Substitutions in an antibody Fv against YafY

The target is the DNA-binding transcriptional regulator YafY from Paenibacillaceae.

Target sequence: MFKELKRYAGRQVHIIYWDRKGAMTQRRIRIQTVDDMLLRAYCCERKAPRVFAVNRVLAVFPANEEAVSSRK

Starting Fv, with its heavy chain (HC) and light chain (LC) each numbered sequentially: VH: QVQLQQSGAELAKPGASVNLSCKASGYTNTFYLAHWVKQRPGQGLEWIGYIYVGRGRISYNQQFKDKATLTADKSSSTAYMQLSRLTYEDSSVYYCARLEFNPRTGYLAMHVWGTGTTVTVSS VL: DVLMTQIPLSLPVSLGDQASISCRSSQNLLASNGNTYLEWYLQKPGQSPKLLIYKVSNRASGVPDRFSGSGSGTDFTLKISRVEAEDLGVYYCFQSSYDQQTFGSGTKLEIK

This is the structural model for those sequences.
């Protein structure tokens, strides 16, 4: 997962993130930095910086760059 | 279109174990969860658990934690469920369902279902 | 565990009627990302379940627009504006906002 996330540094992606409640959640983020343990990103839905645990990222998908709207 | 092929009907005695399989065919994306669902005759759906076929992550319904064992083979795109210590209460149809993420629509749901495997526990 | 209560358990209708099915959860289904992972499935007689609605109100591909989902928090509704014969079967709500995922008890839609 770390290597996959590193390829998208600076880009928008969708991630499937396993949260602390154990739910599968989709997030739209712009990747800032990534190391073996932590993913530092801008969360597009919350419009704020966020830190994600790399070991809780289950999948990553490229996303189209958007200024605003979320897709449903 | 992904299709799910489930293994054939099982007839077993109380106390035995059975192994069910669910093979995915068709286009495969990088994210694939196999869910398992129980349905007793004339009754509702019960969620058993899922396995992430690519990374081996598993989640169980607490009620099935000591009954069901989920495994997968990524190379064959096949998910497996073993049911152990069978009782008459385990006589049911068992569905597998594939959860996928669709980036275009944003859905994350059990989109494709198998036709079910009937397990009959009888002396 | 999250309990999912469906009302009614049986819903007799005439063709062309509107149908309304309620699903209530024992806990709020708002997930940590702001989405609500509440789905509706239809199981027609002798068939596997099929996805109708995901994330409360979004129709799956190929689902007619006479189906609509609504609700938030703990209270959710599926509506069918004009019931057709192909709509008959058992409807289940399902939540995946928690690790312990749960189906509702089901609502059988049947002809009077």
């Amino acid at each position: 997962m770390f290597k996959e996330l590193k390829r998208y540094a600076g880009r928008q992606v969708h991630i499937i993130y396993w949260d602390r409640k154990g739910a599968m959640t989709q997030r739209r983020i712009r990747i800032q930095t990534v190391d073996d343990m932590l993913l530092r990103a801008y969360c597009c839905e919350r419009k704020a910086p966020r830190v994600f645990a790399v070991n809780r990222v289950l999948a990553v998908f490229p996303a189209n760059e958007e200024a605003v709207s979320s897709r449903k | 279109q992904v299709q799910l092929q489930q293994s054939g009907a099982e007839l077993a005695k109380p106390g035995a174990s059975v192994n069910l399989s669910c093979k995915a065919s068709g286009y495969t994306n990088t994210f694939y969860l196999a869910h398992w669902v129980k349905q007793r005759p004339g009754q509702g759906l019960e969620w058993i658990g899922y396995i992430y076929v690519g990374r081996g992550r598993i989640s169980y319904n607490q009620q099935f934690k000591d009954k069901a064992t989920l495994t997968a083979d990524k190379s064959s795109s096949t998910a497996y469920m073993q049911l152990s210590r069978l009782t008459y209460e385990d006589s049911s149809v068992y569905y597998c369902a594939r959860l996928e993420f669709n980036p275009r629509t944003g859905y994350l749901a059990m989109h494709v279902w198998g036709t079910g495997t009937t397990v009959t526990v009888s002396s | 565990d999250v309990l999912m209560t469906q009302i009614p358990l049986s819903l007799p209708v005439s063709l062309g009627d509107q149908a309304s099915i309620s699903c209530r959860s024992s806990q709020n289904l708002l997930a940590s990302n702001g989405n609500t992972y509440l789905e509706w499935y239809l199981q027609k007689p002798g068939q596997s379940p099929k996805l109708l609605i995901y994330k409360v109100s979004n129709r799956a591909s190929g689902v007619p627009d006479r189906f609509s989902g609504s609700g938030s928090g703990t209270d959710f509704t599926l509506k069918i504006s004009r019931v057709e014969a192909e709509d008959l079967g058992v409807y289940y709500c399902f939540q995946s906002s928690y690790d312990q995922q749960t189906f509702g008890s089901g609502t059988k839609l049947e002809i009077k």

All structures and outcomes here come from computation, and none is measured by experiment.

What would you expect from HC Y50W with LC S96Y and S97L? Expect much weaker binding than for the reference, the best design so far, which here is the starting Fv. HC Trp50 keeps the tyrosine's contact with target Met24 and adds Trp18, but the enlarged LC residues only graze the target. LC Ser32 loses its hydrogen bonds to target Asp19 and Arg27, suggesting that the added bulk displaces the light chain. Substitutions carry forward only when a variant beats the reference, so these are dropped.

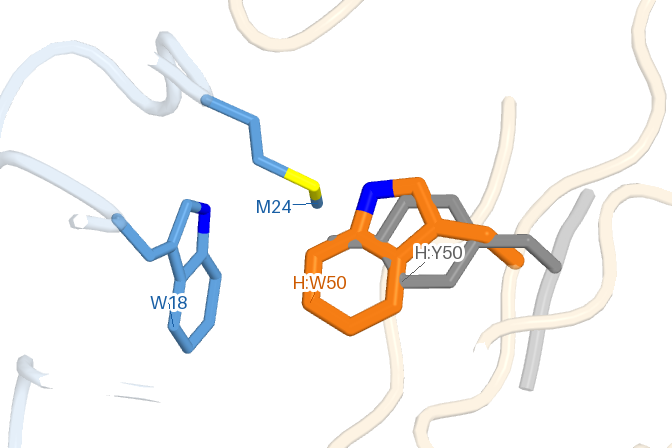
HC Y50W, with the old side chain in gray, the new one in orange, and target Trp18 and Met24 in blue. The close-ups each come from a single predicted structure, whose polar contacts are dashed; the discussion ignores those that don't recur across predictions.

Is the variant with LC S32K, S97T and D99P predicted to strengthen or weaken binding? It is predicted to weaken it greatly. LC Lys32 gives up serine's hydrogen bonds to target Asp19 and Arg27 and, despite a backbone hydrogen bond with Arg46, puts a positive charge near target Lys21. LC Pro99, which has no amide hydrogen, loses the backbone hydrogen bond with that same lysine. Either change could contribute.

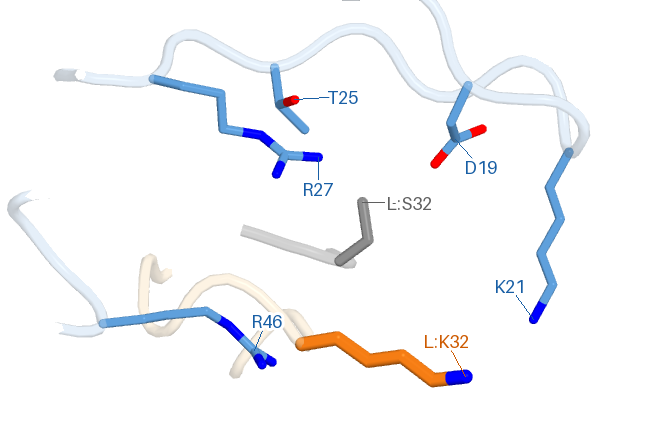
LC S32K with target Asp19, Lys21, Arg27 and Arg46.

Do HC R55W and R57W with LC Y54E impair binding? Yes, predicted binding is severely impaired. In the reference, HC Arg55 forms a salt bridge with target Glu4, HC Arg57 lies against target Trp18 and Leu58, and framework LC Tyr54 makes no lasting contact. The variant cannot be placed reliably on the target, so there are no new contacts to explain the loss.

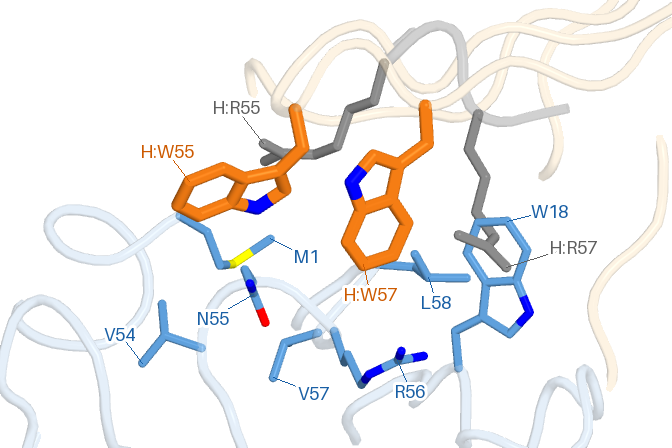
HC R55W and R57W with target Met1, Trp18 and Leu58.

Which direction does binding move with HC G54D and R57I plus LC N33D and D99G? Predicted binding stays about level, and the reference stands. HC Ile57 holds target Trp18 but releases Leu58, while HC Asp54 stays out of contact. LC Asp33 preserves asparagine's contacts with target Thr25, Gln26 and Arg27, plausibly because the shapes are similar. LC Gly99 keeps the backbone hydrogen bond with target Lys21, which needs no side chain.

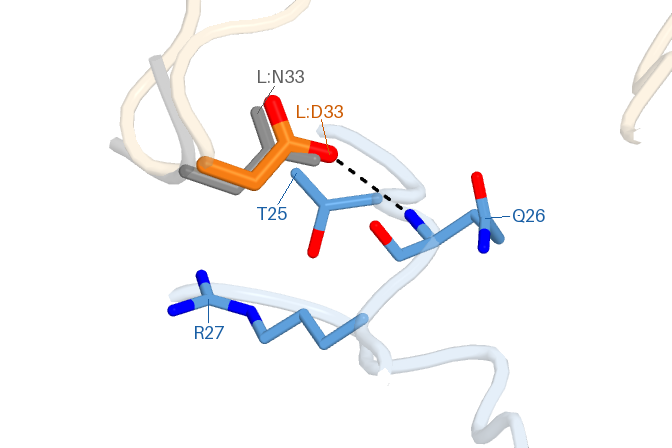
LC N33D with target Thr25, Gln26 and Arg27.

Judge the variant with HC F101R and L108S: does binding drop? Yes, it is predicted to drop. HC Phe101, in the third heavy-chain loop, spreads over target His14, Ile16, Gln26 and Phe61, whereas arginine retains only Phe61. HC Ser108 loses leucine's contact with target Met24. Both polar replacements probably leave greasy surface on the target's strands uncovered.

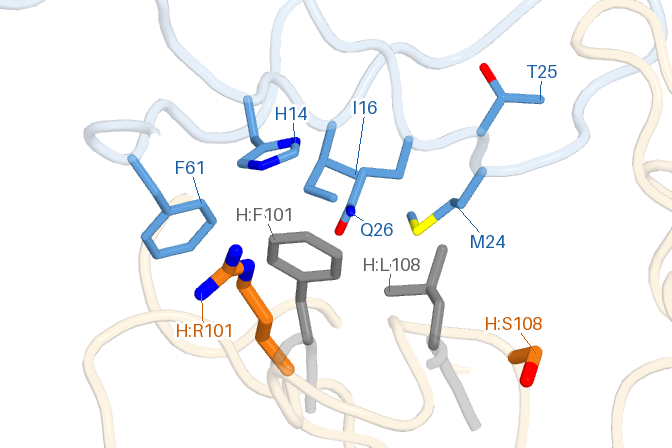
HC F101R and L108S with target His14, Ile16, Met24, Gln26 and Phe61.

Is binding lost with HC F101N plus LC Y54M and Y98D? Yes, modelled binding declines. The small, polar HC Asn101 keeps none of the ring's contacts, LC Asp98 only brushes target Lys21 where tyrosine rested against it, and LC Met54 stays clear of the target. Hydrogen bonds from LC Asn33 and Tyr37 to the backbone of target Gln26 also vanish, so the cost may be spread over both chains.

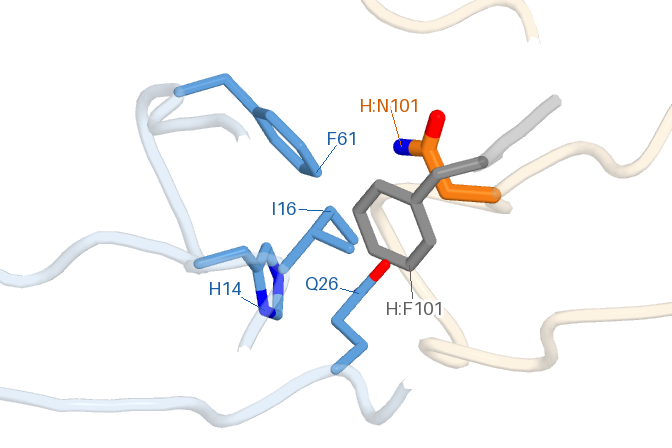
HC F101N with target His14, Ile16, Gln26 and Phe61.

What would you expect from LC A31M and N58E? Expect far weaker binding. LC Ala31 only skims target Thr25, and LC Asn58 has no stable contact. No dependable bound arrangement emerges for the variant, and these sparse contacts do not explain why.

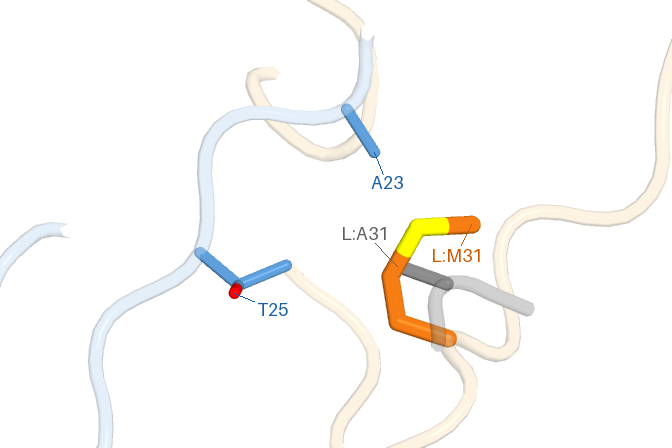
LC A31M with target Ala23 and Thr25.

Are HC F101G and LC S32G and S97N predicted to strengthen or weaken binding? They are predicted to weaken it sharply. The glycines remove both the ring that covers target Ile16 and Phe61 and the hydroxyl beside target Asp19 and Arg27. Losing these anchors is a plausible cause, though the variant's position on the target is too uncertain to tell.

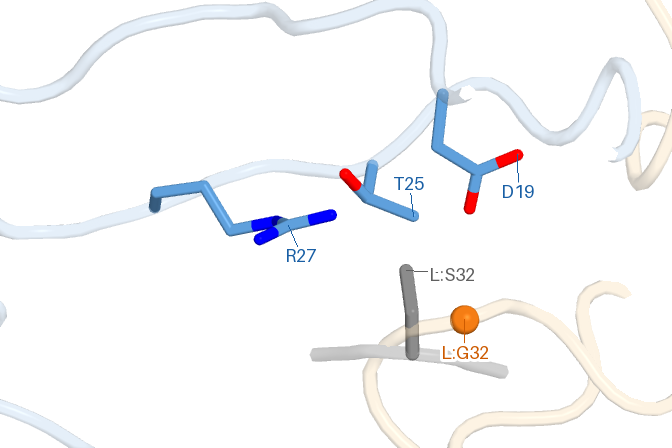
LC S32G with target Asp19, Thr25 and Arg27.

Does HC L108F with LC N33S and N35F impair binding? No, it improves predicted binding, and this variant becomes the reference. Where leucine meets only target Met24, HC Phe108 also reaches Ile16, Thr25 and Gln26. LC Phe35 turns a glancing contact with target Gln26 into packing against Gln26 and Glu45, and LC Lys55 gains a hydrogen bond to that glutamine. The broad rings seem to outweigh the hydrogen bonds that LC positions 33 and 99 lose to the target backbone, although no substitution can be credited alone.

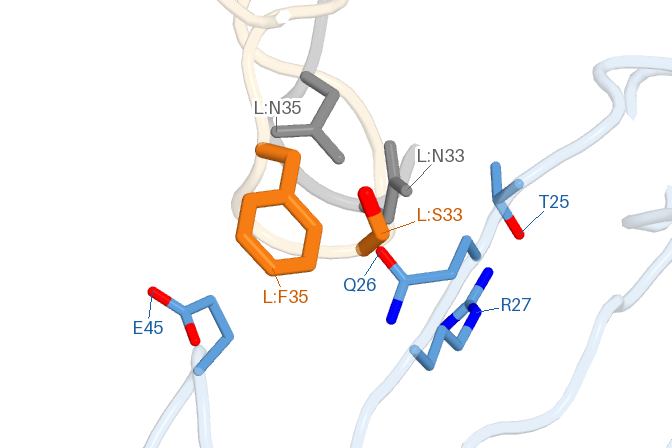
LC N33S and N35F with target Thr25, Gln26, Arg27 and Glu45.

Which direction does binding move with HC L33I and R55S plus LC K55R and D99Y? The prediction moves downward. HC Ile33 and LC Tyr99 keep the existing contacts with target Met24 and Gly22, respectively. LC Arg55, however, loses lysine's hydrogen bond to target Gln26, and HC Ser55 gives up a faint contact with target Asn55. Keeping the charge at LC position 55 apparently does not guarantee the same geometry.

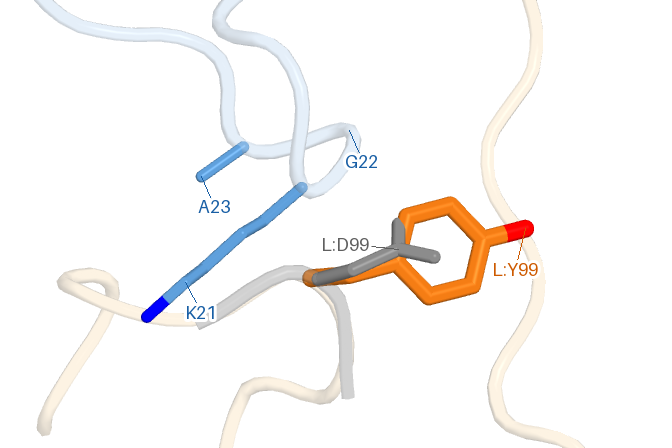
LC D99Y with target Lys21, Gly22 and Ala23.

Judge the variant with LC Y98H and D99A: does binding drop? No, computed binding climbs, and both substitutions enter the reference. Before and after, LC position 98 grazes target Ala23 and LC position 99 sits against target Gly22. LC Ser32 gains a backbone hydrogen bond with target Arg50, but the local contacts do not explain the improvement.

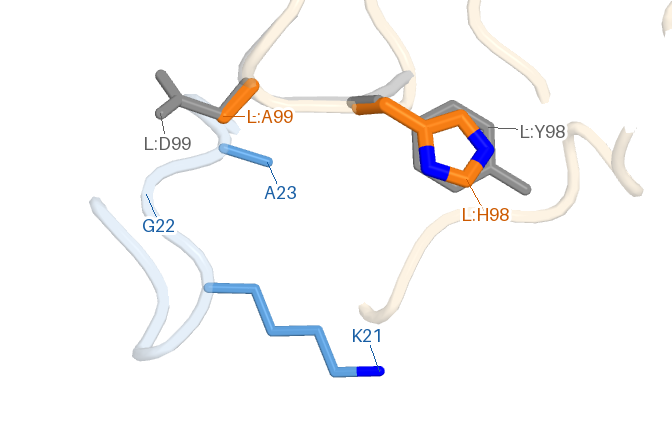
LC Y98H and D99A with target Lys21, Gly22 and Ala23.

Is binding lost with LC G34Y, K55S and A99N? Yes, predicted binding declines steeply. LC Tyr34 makes fuller contact with target Glu45 and Arg46 than glycine does, and LC Asn99 still meets target Gly22. But the short LC Ser55 loses the hydrogen bond to target Gln26, and HC Arg55 lets go of the target backbone at Asn55 and Val57. Extra contact on one side may come at the expense of fit on the other.

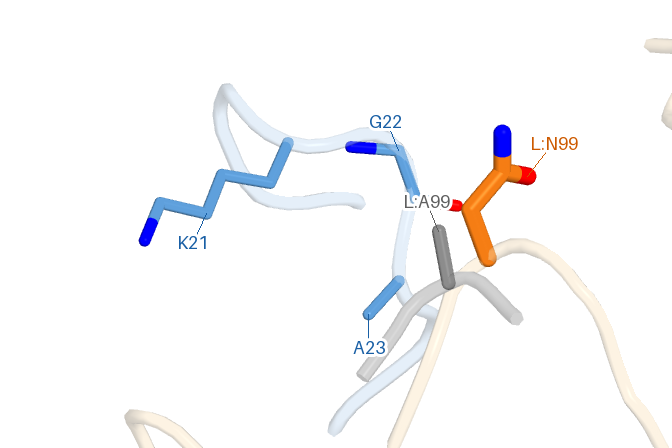
LC A99N with target Lys21, Gly22 and Ala23.

What would you expect from HC F108L with LC A31G and S33D? Expect weaker binding. HC Leu108 keeps only target Ile16 from the ring's wide footprint, and LC Gly31 loses a light touch on target Arg46. LC Asp33 restores a hydrogen bond to the backbone of target Gln26, apparently without compensating. This fits a preference for phenylalanine at HC position 108 but does not isolate it.

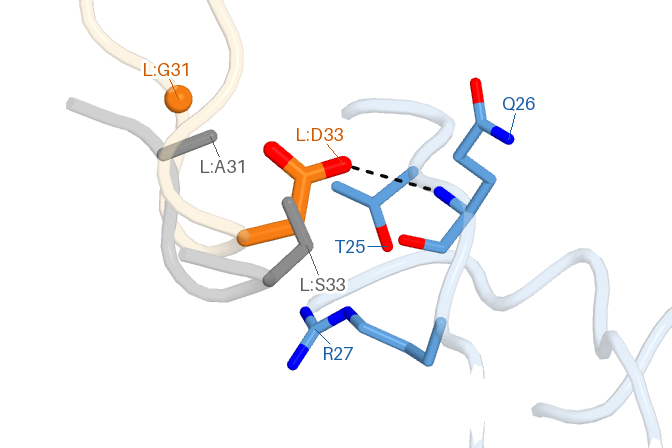
LC S33D and A31G with target Thr25, Gln26 and Arg27.

Are HC V53P, R57I and L99T with LC Q101N predicted to strengthen or weaken binding? They are predicted to strengthen it, and all carry into the reference. HC Arg57 touches only target Trp18, whereas the branched, nonpolar isoleucine nestles among Trp18, Met24 and Leu58. The other substituted positions make no steady contact before or after. Better hydrophobic packing is a reasonable inference, but R57I also appears in the earlier variant that stays level, where it reaches only Trp18, so its surroundings probably matter.

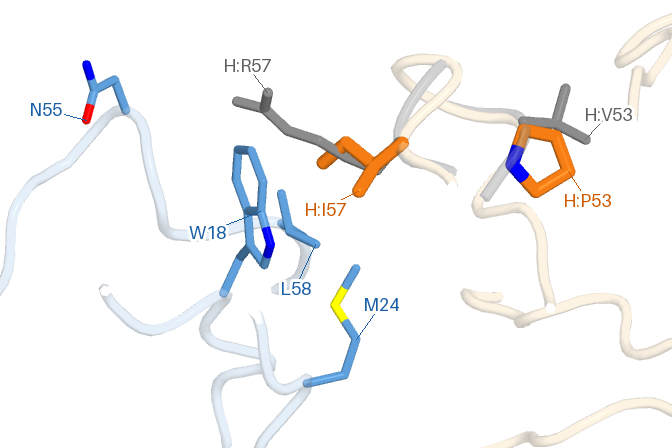
HC R57I and V53P with target Trp18, Met24, Asn55 and Leu58.

Do HC R55M, I57L and P103T with LC G34K impair binding? Yes, modelled binding is badly impaired. HC Met55 cannot supply arginine's hydrogen bonds to the backbone of target Asn55 and Val57. HC Leu57 loses target Met24, and HC Thr103 draws back from target Phe61. LC Lys34 gains contact with target Glu45 and Arg46, but the arginine's like charge may repel it.

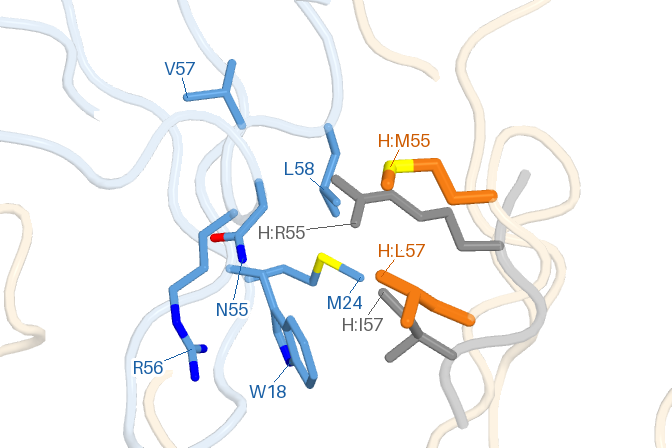
HC I57L and R55M with target Trp18, Met24, Asn55, Val57 and Leu58.

Which direction does binding move with HC F101H and LC N58A? It is predicted to move downward. HC His101 keeps target His14 and Phe61 and hydrogen-bonds to Gln26, but loses Ile16. LC position 58 remains out of contact, while LC Ser32 loses its hydrogen bond to target Asp19. A smaller, more polar ring seems an incomplete substitute for phenylalanine.

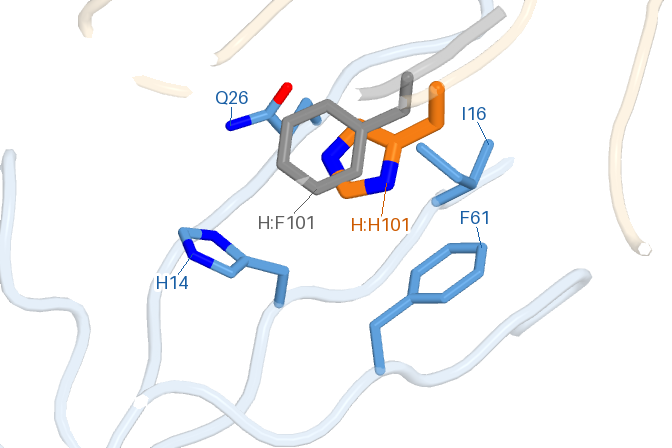
HC F101H with target His14, Ile16, Gln26 and Phe61.

Judge the variant with HC R55Y and F101Q: does binding drop? Yes, predicted binding drops a long way. HC Tyr55 keeps contact with target Leu58 and the hydrogen bond to the Val57 backbone, but loses the one to Asn55. HC Gln101 retains only target Phe61, which HC Pro103 no longer rests against. Thinner nonpolar packing and reduced hydrogen bonding probably both contribute.

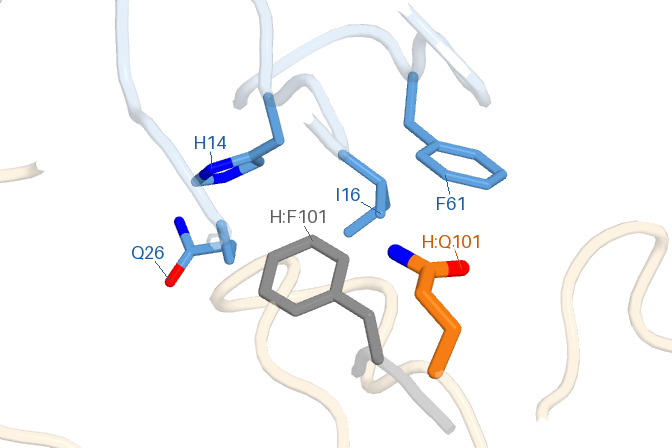
HC F101Q with target His14, Ile16, Gln26 and Phe61.

The best design carries HC V53P, R57I, L99T and L108F with LC N33S, N35F, Y98H, D99A and Q101N. It is predicted to bind far better than the starting Fv, and its interface is modelled with confidence.

Final sequence: VH: QVQLQQSGAELAKPGASVNLSCKASGYTNTFYLAHWVKQRPGQGLEWIGYIYPGRGIISYNQQFKDKATLTADKSSSTAYMQLSRLTYEDSSVYYCARTEFNPRTGYFAMHVWGTGTTVTVSS VL: DVLMTQIPLSLPVSLGDQASISCRSSQNLLASSGFTYLEWYLQKPGQSPKLLIYKVSNRASGVPDRFSGSGSGTDFTLKISRVEAEDLGVYYCFQSSHAQNTFGSGTKLEIK

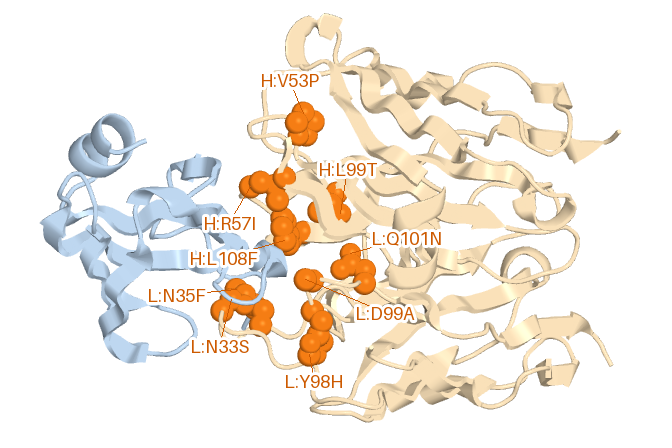
The final complex, with the target in pale blue, the binder in pale orange, and side chains that differ from the start as orange spheres.

The predictions favor a binder that covers YafY's strands with aromatic and other nonpolar side chains. HC Phe101 lies over target His14, Ile16, Gln26 and Phe61, and every variant replacing it fares worse, though always alongside other substitutions. The favored set also includes phenylalanine at HC position 108 over target Ile16 and Met24 through Gln26, isoleucine at HC position 57 against target Trp18, Met24 and Leu58, and phenylalanine at LC position 35 beside target Gln26 and Glu45. HC Phe31, HC Tyr52 and LC Tyr37 add further aromatic contacts but are never varied.

Around this core, the predictions favor well-placed hydrogen bonding: a small serine at LC position 32 for target Asp19 and Arg27, lysine at LC position 55 for target Gln26, and arginine at HC position 55 for the target backbone at Asn55 and Val57. They argue against shrinking the central rings or making them polar, placing lysine near target Lys21 or Arg46, and adding bulk that gains a local contact while disturbing the light-chain serine or the heavy-chain arginine.